The target was a DUF3848 domain-containing protein from Eubacteriales.

Target sequence: MTKNEILNHKVWQKMQAELDSFISEFKTKPPGELIESAYELIYKQDILQSFDFDVDGNYPLTDEQAKALLSMKNPLDYLYQEWLDYDDSVLDTLRQSNDFAIDKQIERLKTRAEKEREVR

Starting binder sequence: SYLQRIVDDFLQQIADHFGEFEERSKAIRKTFSGGEQERKIRAARKSFRRAANQTLENFIRLVKEIIANN

Predicted starting complex, target first:
């Protein structure tokens, strides 16, 4: 496998594990919390699916994008929160929202690295 | 418990809707290409979202009944 293929697979594994953990917690929630959580579950599943990781031979992320997502503890939750803030709620735009949110994290990592080099 | 059955049924129905979408998507990718493939995948996703929303609405109704009866 190439470096890019390995990185894409790691992102998929991490996000799938995150979703599995969410589902496990969902099964134990009290009724008062289930309604909002059901909405969140459907959207997180949609967000993960929007990358088409499971399509044969599809590696949708650049190395930089994959590394940005892997740098987070909960990348799926990050993308969900960013989606909630996105102005256009049309479902066709989930991949565009994901791409925009990933670009924001790439820029944060670049800014942090620049500041660390400037601090002596 | 009744709540646990409602939750399990919801999760199973969502998984079933997703599986149906995946099967349709695979068939569409094998049969069509370019813009026609994209349009047909989008239509299949809309069908999934309608089915998922119906399942969600029913789930919400049942959970609200449990809350109201406690």
């Amino acid at each position: 496998m190439t470096k890019n293929e390995i990185l894409n697979h790691k992102v998929w594994q991490k996000m799938q594990a995150e979703l599995d953990s969410f589902i496990s917690e969902f099964k134990t929630k009290p009724p008062g919390e289930l309604i909002e959580s059901a909405y969140e579950l459907i959207y997180k599943q949609d967000i993960l699916q929007s990358f088409d990781f499971d399509v044969d031979g599809n590696y949708p992320l650049t190395d930089e994008q994959a590394k940005a997502l892997l740098s987070m503890k909960n990348p799926l939750d990050y993308l969900y929160q960013e989606w909630l803030d996105y102005d256009d709620s049309v479902l066709d735009t989930l991949r565009q929202s994901n791409d925009f949110a990933i670009d924001k994290q790439i820029e944060r990592l670049k800014t942090r690295a620049e500041k660390e080099r400037e601090v002596r | 418990s009744y709540l646990q059955r409602i939750v399990d049924d919801f999760l199973q129905q969502i998984a079933d809707h997703f599986g149906e979408f995946e099967e349709r998507s695979k068939a569409i990718r094998k049969t069509f290409s370019g813009g026609e493939q994209e349009r047909k995948i989008r239509a299949a996703r809309k069908s999934f979202r309608r089915a998922a929303n119906q399942t969600l609405e029913n789930f919400i109704r049942l959970v609200k009944e449990i809350i109201a009866n406690n």

None of these binders was made or assayed; all structures and outcomes are computed predictions.

The first candidate carried p.Val7Tyr and p.Leu56Met, and it ranked far lower than the starting design. Val7, on binder helix 1, had sat against target Phe26, Lys27 and Leu34, while Leu56, on helix 2, had covered target Ala38 and Ile42. The model could not place the mutant with confidence. A tyrosine ring may have been too bulky for the space valine filled, although the methionine could also have been responsible. The starting design remained the parent, the best design so far and the basis for the next candidate.

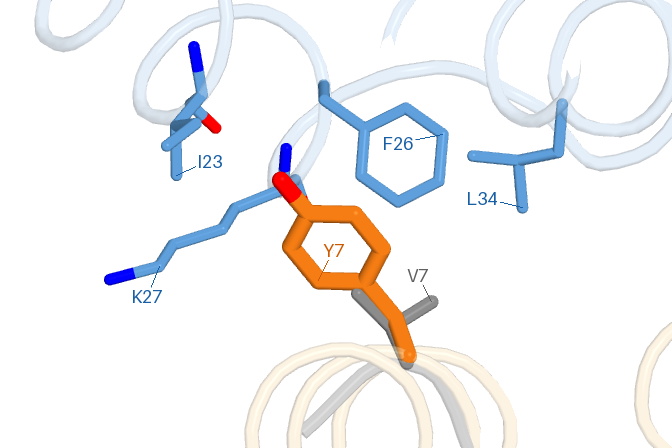
The p.Val7Tyr mutation, laid onto the parent's pose near target Ile23, Phe26, Lys27 and Leu34, with the old side chain gray, the new one orange and target residues blue. Throughout, dashed lines are the polar contacts of just the one model drawn; a bond that most other predictions lack is treated as absent in the text.

Together, p.Gln4Met and p.Phe48Lys greatly increased predicted affinity. On helix 2, Phe48 had only grazed target Asp46, whereas lysine formed a salt bridge with that aspartate and a hydrogen bond to target Gln49. An amino group on a flexible chain suits such polar partners much better than a phenyl ring does. On helix 1, Gln4 had lightly touched target Lys27, and methionine found no lasting contact. The contacts thus pointed to the lysine, though it was not tried alone. This candidate became the parent.

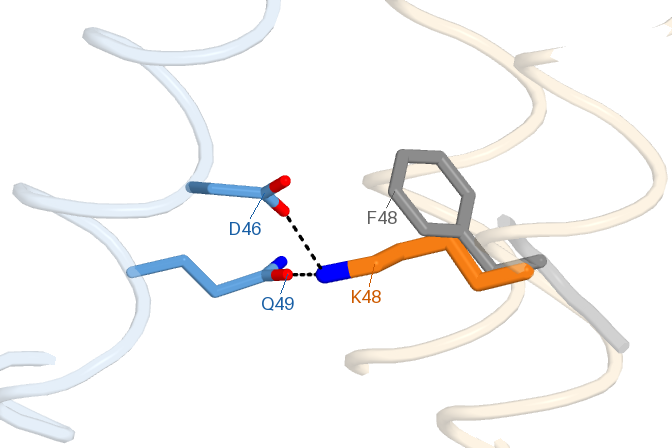
The binder's p.Phe48Lys mutation beside target Asp46 and Gln49.

With p.Val63Phe and p.Lys64Ile, the design was far less likely to bind, by the model. Near the end of helix 2, Val63 had rested on target Pro31 and Ile35, and Lys64 had also leaned on Ile35. No reliable arrangement emerged for the mutant. Both replacements were hydrophobic, but a nonpolar surface also demands the appropriate shape, and the phenyl ring may have held the helix away from it. Neither mutation was kept.

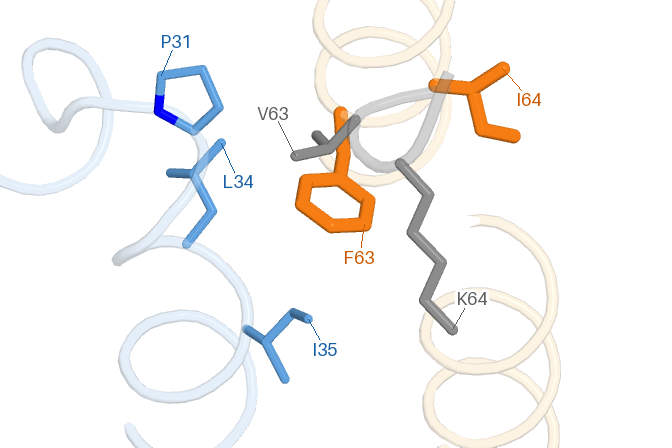
The p.Val63Phe and p.Lys64Ile mutations with target Pro31, Leu34 and Ile35.

The candidate bearing p.Val7Glu and p.Ile67Val was expected to be a weaker binder. Glu7 still reached target Leu34 but lost valine's contacts with Phe26 and Lys27. At the end of helix 2, Val67 touched target Pro31 just as isoleucine had. The likelier cost was therefore a charged carboxylate in a largely nonpolar site, with no salt bridge to target Lys27 to pay for it. Binder Val63 gained a contact with target Leu34, evidently too little to compensate, and the parent stood.

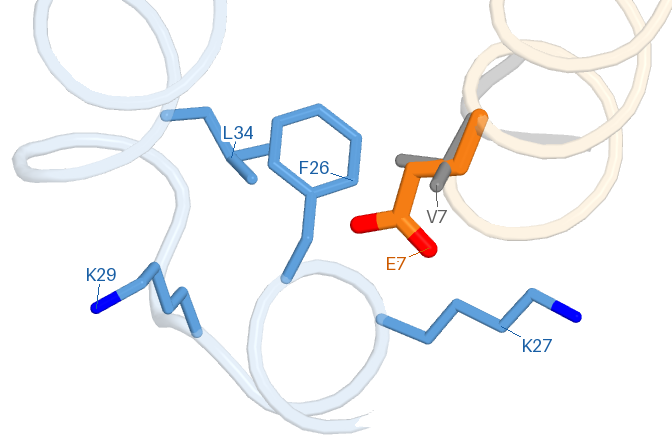
Binder p.Val7Glu among target Phe26, Lys27, Lys29 and Leu34.

The pair p.Arg29Trp and p.Phe59Val was predicted to destabilize the complex severely. Arg29, on helix 1, had formed a salt bridge with target Asp52 and lain against Val55. Phe59, on helix 2, had fitted among target Phe26, Leu34 and Ala38. Tryptophan cannot supply arginine's charge, and valine fills much less space than phenylalanine, so either change might explain why the mutant had no dependable binding mode. Both were discarded.

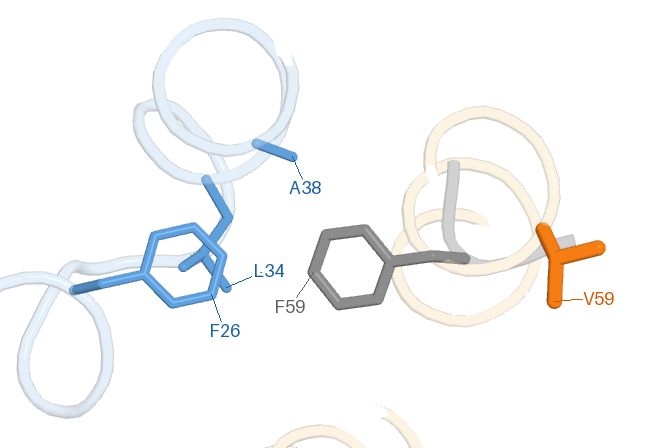
The p.Phe59Val mutation, superimposed on the parent's pose, with target Phe26, Leu34 and Ala38.

Introducing p.Arg49Gln and p.Ala52Val into helix 2 gave a candidate that ranked higher. Ala52 had scarcely reached target Ile42, and the larger valine packed against it, plausibly filling a small hydrophobic gap. Binder Arg49 had paired with target Asp46 in the starting design, but it had no stable partner in the parent, where Lys48 held that aspartate. Exchanging it for glutamine, which only brushed Asp46, probably sacrificed little. Binder Val63 also picked up target Leu34. The two mutations' shares could not be separated, and both passed into the new parent.

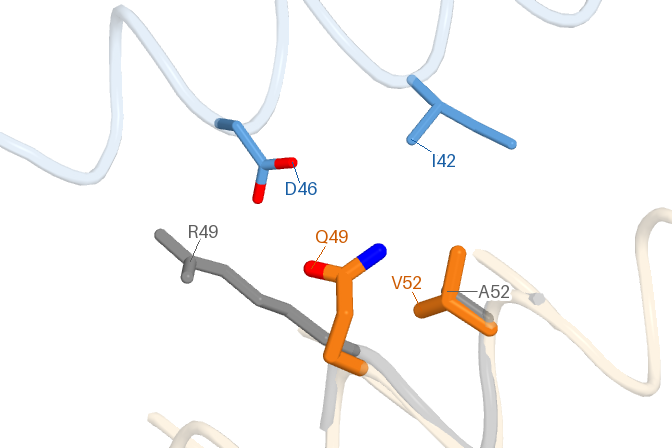
Binder p.Arg49Gln and p.Ala52Val opposite target Ile42 and Asp46.

Predicted affinity was essentially unchanged by p.Met4Gln and p.Ile6Val. Restoring glutamine at binder position 4 brought back a faint touch on target Lys27, and neither isoleucine nor valine at position 6 engaged the target consistently. Giving up Met4 at no apparent cost supported the inference that Lys48 had supplied the earlier gain. The parent was retained, Met4 included.

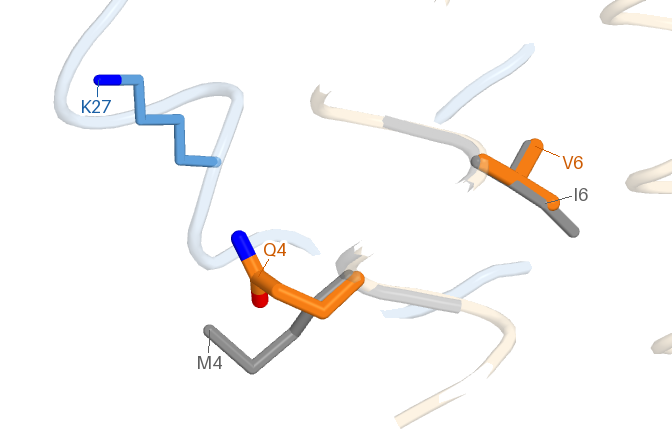
The p.Met4Gln and p.Ile6Val mutations with target Lys27.

A candidate with p.Phe18Tyr and p.Phe32Tyr ranked about level with the parent. On helix 1, Phe18 had lain across target Gln45, Asp46 and Gln49. Tyrosine stayed against both glutamines and made a hydrogen bond to the aspartate, while binder Leu56 lost its contact with target Ile42. Position 32, in the binder's loop, had no regular partner in either form. A new hydrogen bond need not bring a net gain, since both groups must give up bonds to water, and the lost packing may also have offset it. The tyrosines were not carried forward.

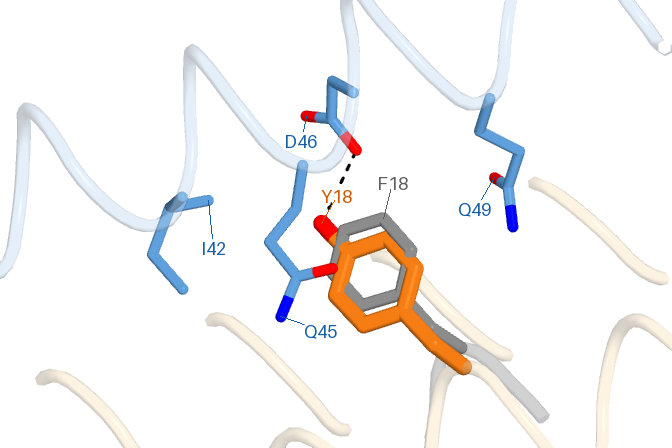
Binder p.Phe18Tyr alongside target Ile42, Gln45, Asp46 and Gln49.

After p.Ile14Val and p.Gln49Met, the model found the design about as likely to bind as before. Shortening Ile14 on helix 1 removed its packing against target Ile42 and left only a glancing contact with Gln45. Binder Met49 skimmed target Ile42 and Asp46, where glutamine had skimmed only the aspartate. Meanwhile binder Arg45 formed a salt bridge with target Asp46. Small losses and gains may have cancelled, and the parent stayed in place.

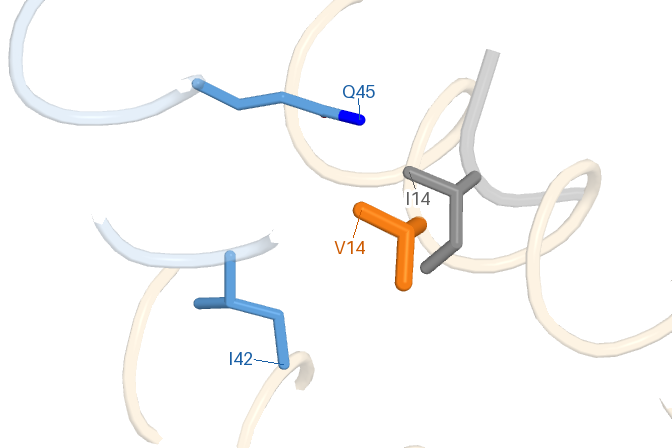
The p.Ile14Val mutation near target Ile42 and Gln45.

Combining p.Lys48Asn with p.Lys64Leu decreased predicted affinity. Asn48, shorter than lysine and uncharged, lost both the salt bridge to target Asp46 and the hydrogen bond to target Gln49. Leu64 preserved the packing on target Ile35, although neighboring binder Val63 slipped off target Leu34. New packing between binder Glu22 and target Gln49 did not make up the difference. The result again suggested that position 48 benefited from reach and positive charge, without clearing the leucine of blame. Both lysines were kept.

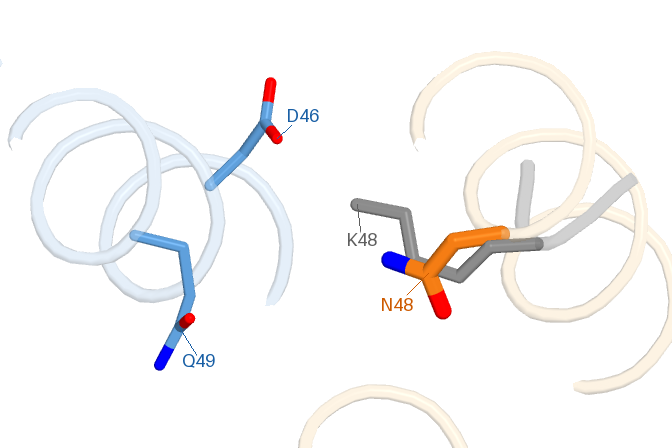
Binder p.Lys48Asn with target Asp46 and Gln49.

The helix 1 mutations p.Glu23Arg and p.Ser25Ala left the ranking about where it was. Neither position made a persistent contact with the target before or after. Even a charge reversal can matter little when the side chain has no partner across the interface, which seemed to be the case here. The parent was unchanged.

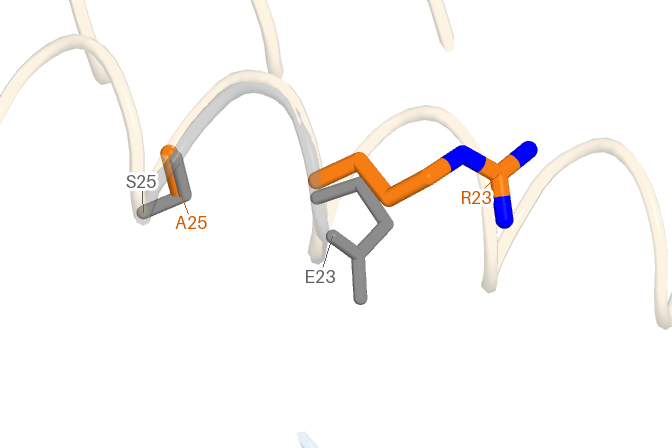
The binder's p.Glu23Arg and p.Ser25Ala mutations, with no target residue near enough to be drawn.

Carrying p.Phe10Trp and p.Val63Ile, the next candidate was expected to bind about as well as the parent. On helix 1, Phe10 had nestled against target Phe26, Ala38 and Leu41, and tryptophan kept these partners while extending to Ile42. Ile63 held target Pro31 and Ile35 but lost Leu34, with which binder Val7 also lost contact. Modest enlargement within the same chemical family appeared to be tolerated, redistributing the packing without improving it. Neither mutation was adopted.

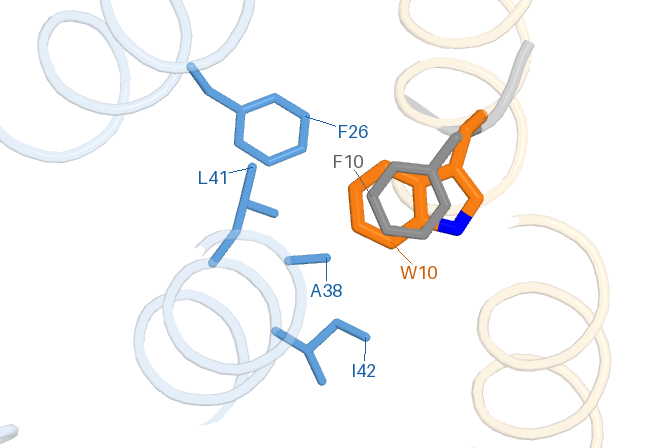
The p.Phe10Trp mutation amid target Phe26, Ala38, Leu41 and Ile42.

With p.Leu11Met and p.Phe59Trp, predicted affinity fell sharply. The mutated residues' own contacts did not explain this: Met11 on helix 1 still met target Ile23, Phe26 and Lys27, and Trp59 still met target Phe26, Leu34 and Ala38. The losses lay elsewhere, as binder Val7, Ile14 and Val63 parted from target Leu34, Ile42 and Pro31, respectively. One reading is that the larger indole acted as a wedge and loosened packing along both helices, though the more flexible methionine may have contributed. The parent kept Leu11 and Phe59.

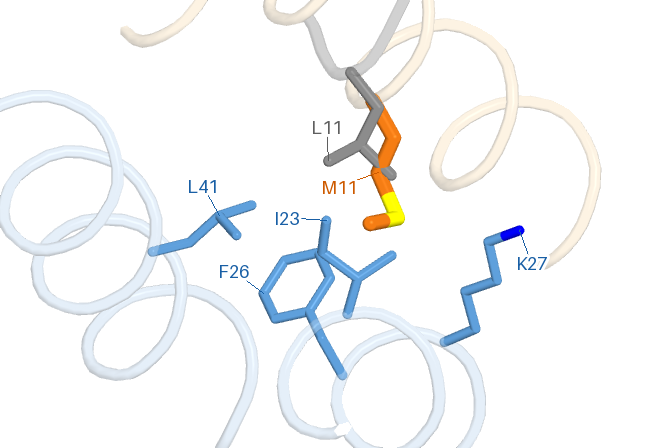
Binder p.Leu11Met next to target Ile23, Phe26, Lys27 and Leu41.

Pairing p.Phe10Trp with p.Phe21Asn made binding far less likely, by the model. In the parent, Phe10 had occupied the hydrophobic patch around target Phe26, and Phe21, farther along helix 1, had rested against target Gln49. The mutant's placement was too uncertain for its contacts to be read. Because Trp10 had been tolerated alongside Ile63, suspicion fell mainly on Asn21. Asparagine lacks the ring's broad packing surface and is a poor helix former, so it may have disturbed the interface, the binder's own fold, or both. The candidate was set aside.

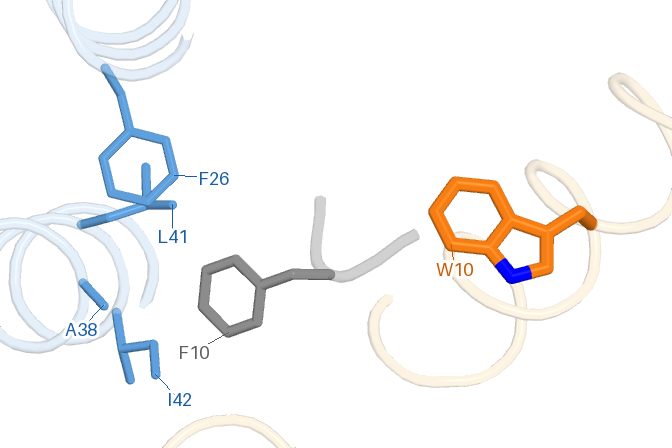
The p.Phe10Trp mutation, overlaid on the parent's pose, with target Phe26, Ala38, Leu41 and Ile42.

The mutations p.Val63Ala and p.Ile66Met were predicted to destabilize the complex. Val63 had spanned target Pro31, Leu34 and Ile35, but alanine reached only Ile35. One turn along helix 2, Ile66 had packed against target Pro31, which methionine hardly met. Binder Ile67 gained a contact with target Gly32, yet the thinner coverage of the proline and its neighbors probably outweighed this. The parent's branched side chains were retained.

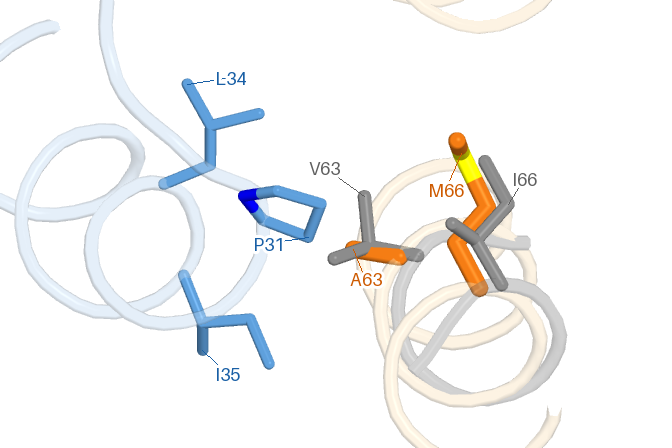
Binder p.Val63Ala and p.Ile66Met facing target Pro31, Leu34 and Ile35.

A candidate combining p.Glu22His and p.Ile66Tyr showed no clear change in predicted affinity. On helix 1, Glu22 had made a hydrogen bond to target Gln49 while lying close to the like charge of target Asp54. Histidine removed that repulsion and packed against Asp54, but it gave up the hydrogen bond. Tyr66 maintained the contact with target Pro31, whereas binder Val63 lost it. These trades may have balanced, and the parent was not replaced.

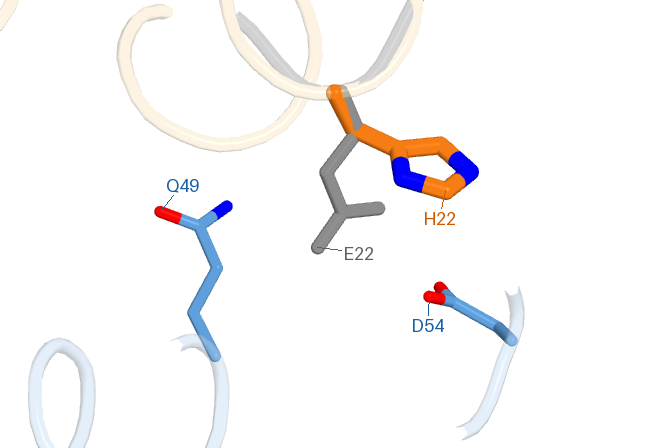
The p.Glu22His mutation beside target Gln49 and Asp54.

The best design overall carried p.Gln4Met, p.Phe48Lys, p.Arg49Gln and p.Ala52Val. It ranked far higher than the starting design, and its interface was modelled with confidence.

Final binder sequence: SYLMRIVDDFLQQIADHFGEFEERSKAIRKTFSGGEQERKIRAARKSKQRAVNQTLENFIRLVKEIIANN

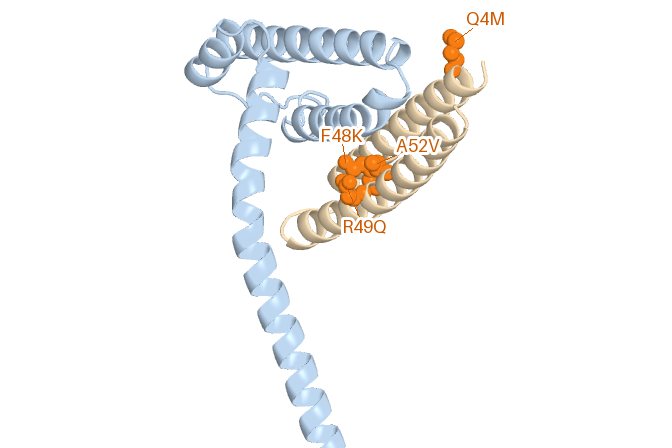
The whole final complex, with the target pale blue, the binder pale orange and the side chains that differ from the start as orange spheres.

Against this target, the predictions favored closely fitted hydrophobic side chains on both binder helices. Val7, Phe10, Leu11 and Phe59 covered the patch around target Phe26, Leu34 and Ala38, while Ile14, Val52 and Leu56 gathered around target Ile42. Ile60, Val63, Lys64, Ile66 and Ile67 continued the packing over the region of target Pro31 and Ile35. The preferred pattern was small branched residues at binder positions 7, 52 and 63, an aromatic ring at 10, leucine at 11 and phenylalanine at 59.

Over the target's polar region, the predictions favored long, positively charged side chains, with binder Lys48 reaching target Asp46 and Gln49 and binder Arg29 reaching target Asp52, along with aromatic rings at binder positions 18 and 21. Since mutations came in pairs, individual blame remained an inference. With that caution, the predictions argued against bulk or negative charge at binder position 7, a much larger or smaller residue at 63, a change of size at 59, loss of the ring at 21, and removal of the positive charge at 29 or 48.